Side-chain replacements in a nanobody against a Pirellulaceae DUF7674 protein

The surface covered by the nanobody was made up of several helices and their connecting loops, with aromatic side chains interspersed among acidic ones. The target was a DUF7674 domain-containing protein from Pirellulaceae, and the sequence used may represent a single domain. All structures and binding outcomes here came from computational prediction, not measurement.

Target sequence: MIDRAEMMQAIVSSCPAFAADYDAFVAEWKDESEIPYYLALGGFAQYVISLLETADRLRLQAAFEMIERLHIEGDKYVREAATTGILESLQNTSLHSQTKPDQFLEFLRPVSLRYWRKLEEFWEKGTIITDD

Starting nanobody: DVQLVESGGGLVQPGGSLRLSCAASGDIFSIQMMGWYRQAPGKQRELVATIMRGGAAEYADSVKGRFTISRDNAKNTVYLQMNSLRPEDTAVYYCNAVDLYRGFKFSRYWGQGTLVTVSS

Residues were numbered sequentially along each chain, without an antibody numbering scheme. Each candidate was built on and compared with the reference, meaning the best design up to that point.

G54A+A56G+D99E greatly outperformed the starting design in silico and became the reference. In CDR2, Ala54 kept the backbone hydrogen bond to target Glu88 and added packing against that residue and the target's Phe122 and Trp123, a plausible setting for a methyl group. Gly56 gave up most of the old alanine's contact with target Tyr38, and the neighbouring Arg53 gained a backbone hydrogen bond to Glu88. Position 99 in CDR3 had no steady contact either way. CDR2 may have seated better, although no single replacement could be credited.

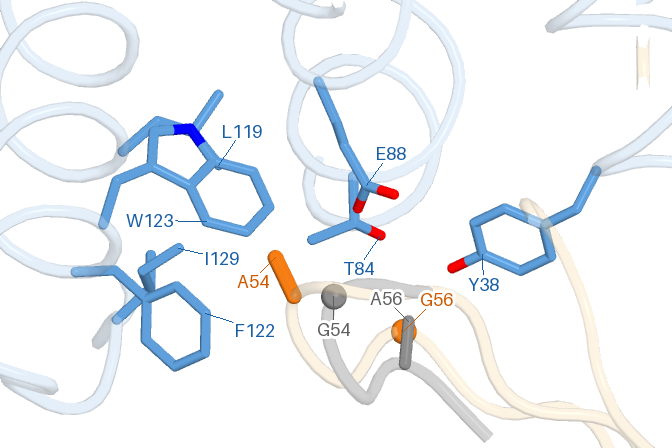
G54A+A56G near target Tyr38, Glu88, Phe122 and Trp123, with old side chains gray, new ones orange and target residues blue. Dashes in these pictures mark polar contacts in a single prediction; the text follows the consensus of the predictions, so the two can differ.

Predicted affinity fell sharply with F29Y+M52E+R102G. In the reference, Phe29 of CDR1 lay against target Ser94, Met52 of CDR2 against target Tyr38 and Glu88, and Arg102 of CDR3 against target Leu95 and Ser97. The candidate could not be placed reliably, so its contacts were unknown. Putting a carboxylate near Glu88 was one possible cause.

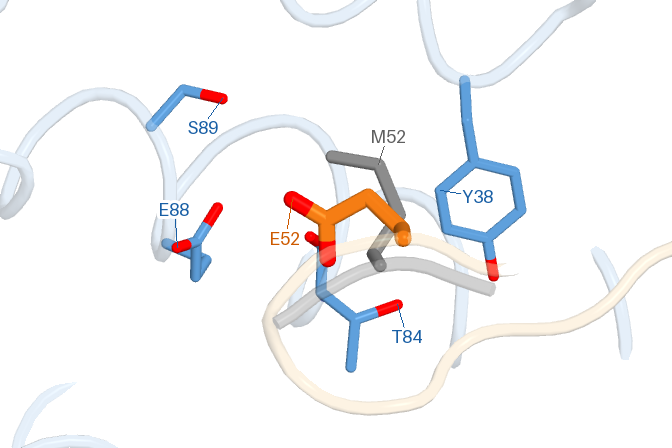
M52E beside target Tyr38, Thr84, Glu88 and Ser89.

F29L+G56N+Y101N was far inferior by the score. Leu29 only grazed target Ser94, while Asn101 preserved the backbone hydrogen bond to target Gln46. Asn56 formed a hydrogen bond to target Thr84, but binder residues 53 and 54 both lost their backbone bonds to target Glu88. Despite a new salt bridge from Arg53 to that glutamate, this suggested that a side chain at 56 had displaced the loop.

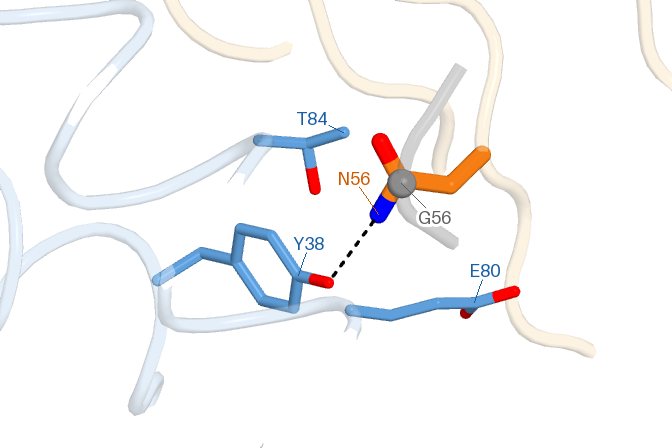
G56N among target Tyr38, Glu80 and Thr84.

F29L+R53T+A54S was expected to be a weaker binder. Thr53 and Ser54 each added a hydrogen bond to target Glu88, but Ser54 lacked the alanine's packing on target Trp123. Leu29 lost touch with target Ser94, and binder Glu58 lost its salt bridge to target Arg4. The extra polar bonds apparently did not offset these losses.

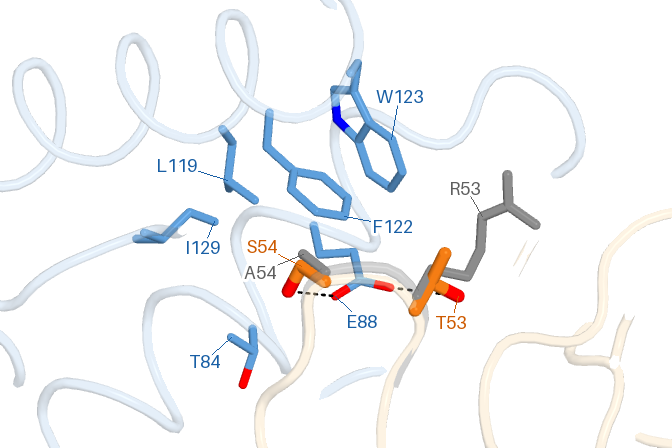
R53T+A54S near target Glu88, Phe122 and Trp123.

S30F+G103R was predicted to be harmless but no improvement, and the reference stayed. Phe30 in CDR1 rested on target Ser94, which the serine had only brushed. Arg103 in CDR3 lost the glycine's backbone hydrogen bond to target Gln46. The two effects may have cancelled, or both may have been small.

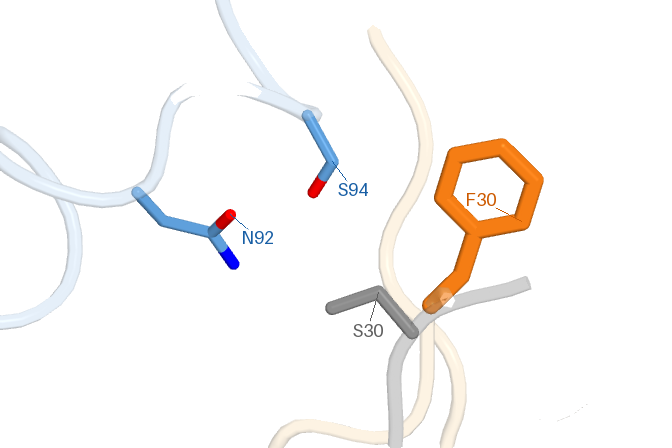
S30F beside target Asn92 and Ser94.

S30Y+L100N+F106L underperformed badly in silico. Tyr30 reached target Ser94, but CDR3 lost packing in two places. Asn100 scarcely met the target, where leucine had covered Gly42, Gln46 and Leu95, and Leu106 kept target Leu39 but not Phe25. Binder Asp61 and Lys64 also came close to like charges, the target's Glu34 and Arg4, which may have added to the cost.

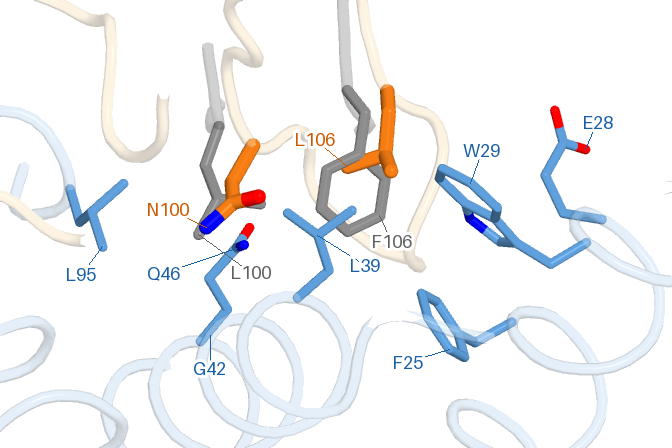
L100N+F106L with target Phe25, Leu39, Gly42, Gln46 and Leu95.

G103I+F104W+R108T, all in CDR3, was predicted to be harmful. Trp104 occupied much the same site as the phenylalanine, against target Phe18, Asp21, Phe25 and Gly43, but residues 103 and 104 both lost backbone hydrogen bonds to target Gln46. Thr108 made no lasting contact, whereas the long, cationic arginine had lain on target Trp29 and paired with Glu32.

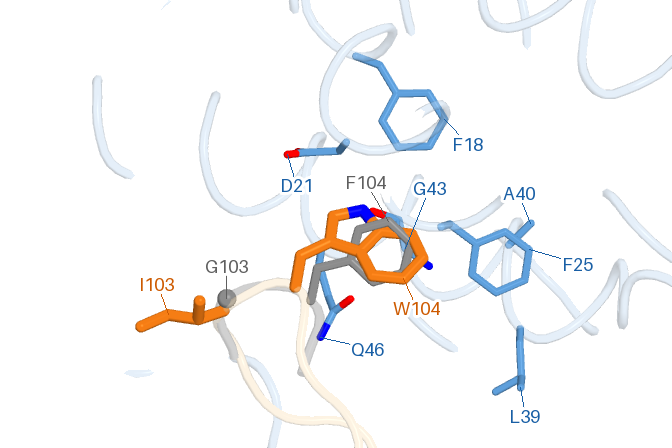
G103I+F104W near target Phe18, Asp21, Phe25 and Gln46.

With G56K+A57P, predicted affinity dropped steeply. Lys56 packed on target Glu80 and Thr84 and formed a salt bridge with the former, while Pro57 lost the alanine's faint contacts. These contacts did not explain the result. Losing a flexible glycine and adding a rigid proline may have strained CDR2.

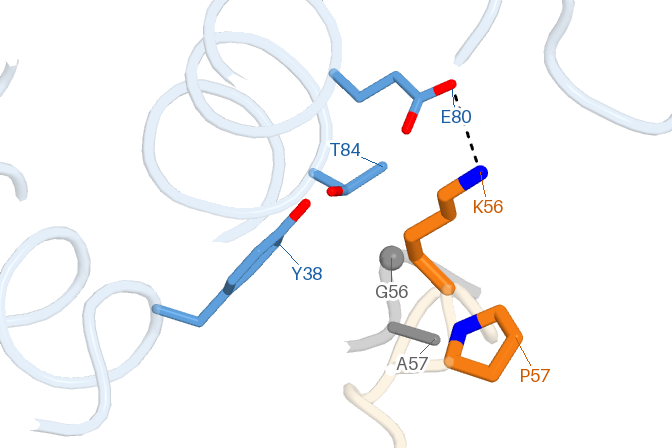
G56K+A57P beside target Tyr38, Glu80 and Thr84.

R53F+Y101D was expected to be a much weaker binder. Phe53 kept the backbone bond to target Glu88 and touched both Phe122 and Trp123, but binder Ala54 lost Trp123. Asp101 no longer bonded to target Gln46, and binder Gln32 lost its hydrogen bonds to target Ser89 and Asn92. Removing a positive charge and adding a negative one may also have been a poor match for this acidic surface.

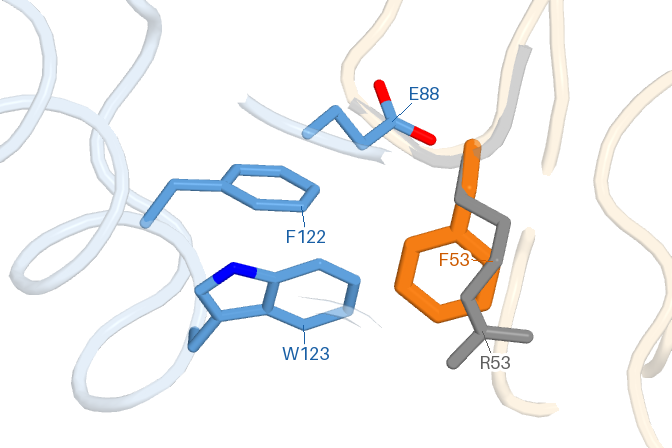
R53F with target Glu88, Phe122 and Trp123.

By the score, F29N+G56L+R102T was greatly inferior. Asn29 only skimmed target Ser94, and Thr102 retained target Leu95 but not Ser97. Leu56 packed on target Tyr38, Glu80 and Thr84, yet backbone hydrogen bonds from binder Arg53 to target Glu88 and from binder Gly103 to target Gln46 disappeared. Filling the space at 56 may again have shifted CDR2.

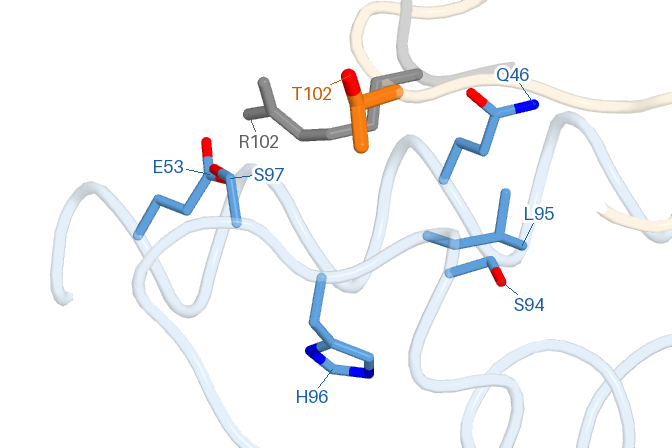
R102T near target Ser94, Leu95 and Ser97.

M52R+L100P+F106D was predicted to be very harmful. It exchanged three hydrophobic interface residues for two charges and a proline, and no trustworthy binding arrangement emerged. Lost packing was a likely reason, including that of Met52 on target Tyr38 and of Phe106 on target Phe25 and Leu39.

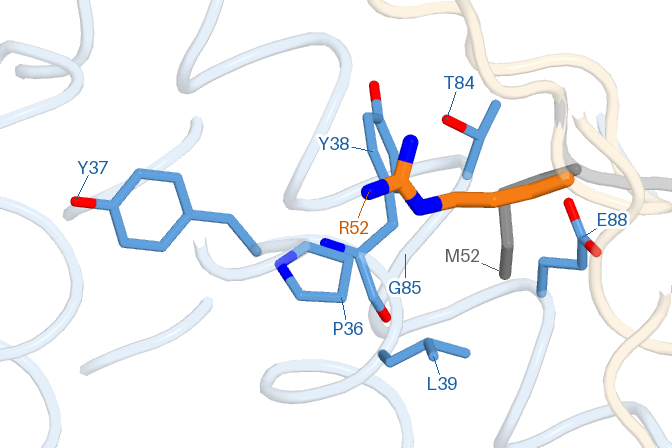
M52R, laid onto the reference's pose, among target Tyr38, Leu39, Thr84 and Glu88.

G56E+F104Y+R108S underperformed by a wide margin in silico. Glu56 brought its negative charge close to target Glu80. Tyr104 formed hydrogen bonds to target Asp21 and Ser50 but left Phe18 and Phe25, and Ser108 lost the salt bridge to target Glu32 and most contact with Trp29. Repulsion and lost aromatic packing could both have contributed.

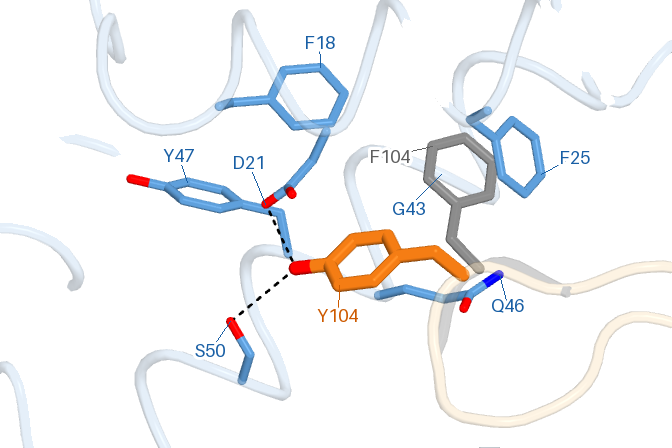
F104Y with target Phe18, Asp21, Phe25 and Ser50.

Predicted affinity rose with L100T+F106Y, which became the reference. Tyr106 kept the ring contact with target Phe25 and added packing and hydrogen bonds with target Glu28 and Trp29, a site suited to an aromatic ring with a polar tip. Thr100 made only marginal contact where leucine had packed well, so the tyrosine was the likelier source of the gain, though it was not tested alone.

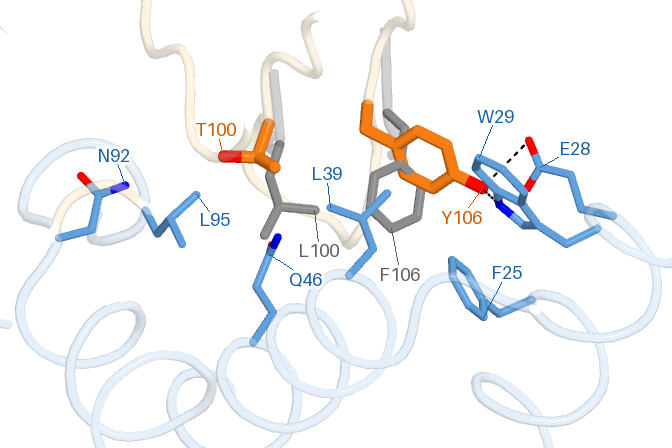
L100T+F106Y near target Phe25, Glu28, Trp29 and Leu95.

E58D+T100L+R102P was superior by the score and replaced the reference in turn. The shorter Asp58 of CDR2 kept the salt bridge to target Arg4 and the hydrogen bond to Tyr77, and also packed on Tyr38. The restored Leu100 regained target Gly42 and Leu95. Pro102 stayed on Leu95 and may have stiffened CDR3. The gain came despite the loss of the arginine's hydrogen bond to target Ser94 and of the backbone bonds from residues 103 and 104 to target Gln46.

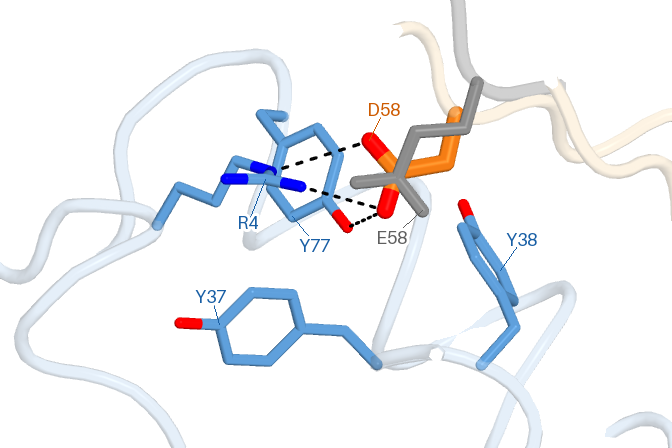
E58D among target Arg4, Tyr37, Tyr38 and Tyr77.

G56F+A57V+R108M was expected to be a far weaker binder. Phe56 spread over target Glu80, Thr83, Thr84 and Ile129, while Val57 hardly made contact. Binder Met52 lost its packing on target Glu88, and binder Met33 its packing on target Leu39, perhaps because the ring pushed the loops aside. Met108 still lay on target Trp29 but could not replace the salt bridge that arginine was by then making with Glu28.

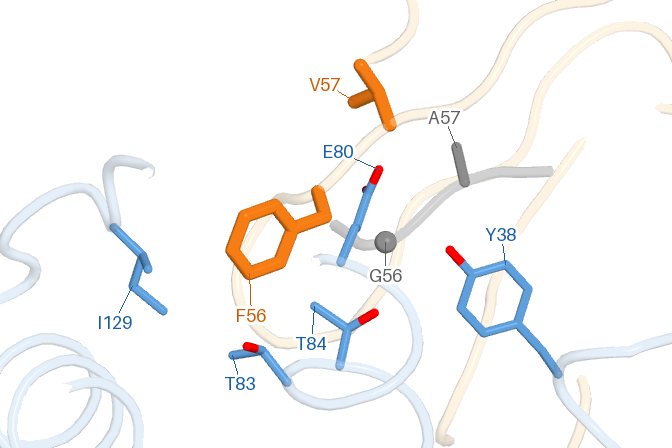
G56F+A57V beside target Tyr38, Glu80, Thr84 and Ile129.

The best design overall carried G54A+A56G+E58D+D99E+R102P+F106Y. It far outperformed the start in silico, and its interface was predicted with confidence.

Final nanobody: DVQLVESGGGLVQPGGSLRLSCAASGDIFSIQMMGWYRQAPGKQRELVATIMRAGGADYADSVKGRFTISRDNAKNTVYLQMNSLRPEDTAVYYCNAVELYPGFKYSRYWGQGTLVTVSS

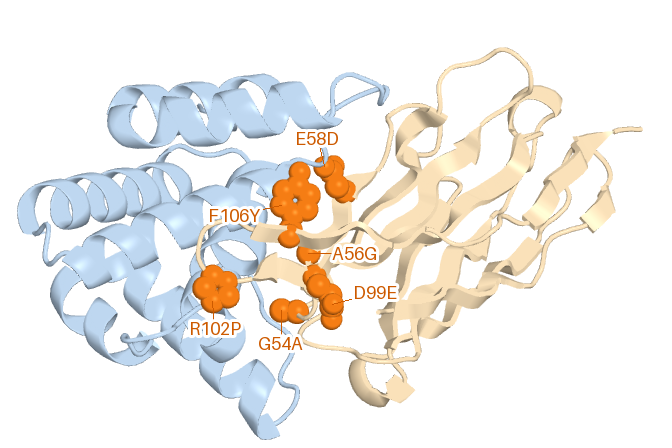
The final complex, with the target pale blue, the binder pale orange and side chains that differ from the start as orange spheres.

The predictions favored a compact CDR2, with backbone bonds from residues 53 and 54 to target Glu88, alanine at 54 against target Phe122 and Trp123, and glycine at 56. They also favored keeping Met52 on target Tyr38 and a carboxylate at 58 facing target Arg4 and Tyr77. In CDR3, the preferred set was Leu100 and Pro102 on target Leu95, Tyr101 with its backbone bonded to target Gln46, Phe104 near target Asp21, Tyr106 bonded to target Glu28 and Trp29, and Arg108 paired with a target glutamate. Phe29 on target Ser94 was also retained, as were the untested Gln32 of CDR1, bonded to target Ser89 and Asn92, and framework Arg45, paired with target Glu32.

The predictions argued against larger side chains at 56, even ones that made new contacts, against charges at 52, and against giving up the ring at 106 or replacing Phe29, Phe104 or Arg108. Because replacements were always tested in groups, each of these preferences remained an inference.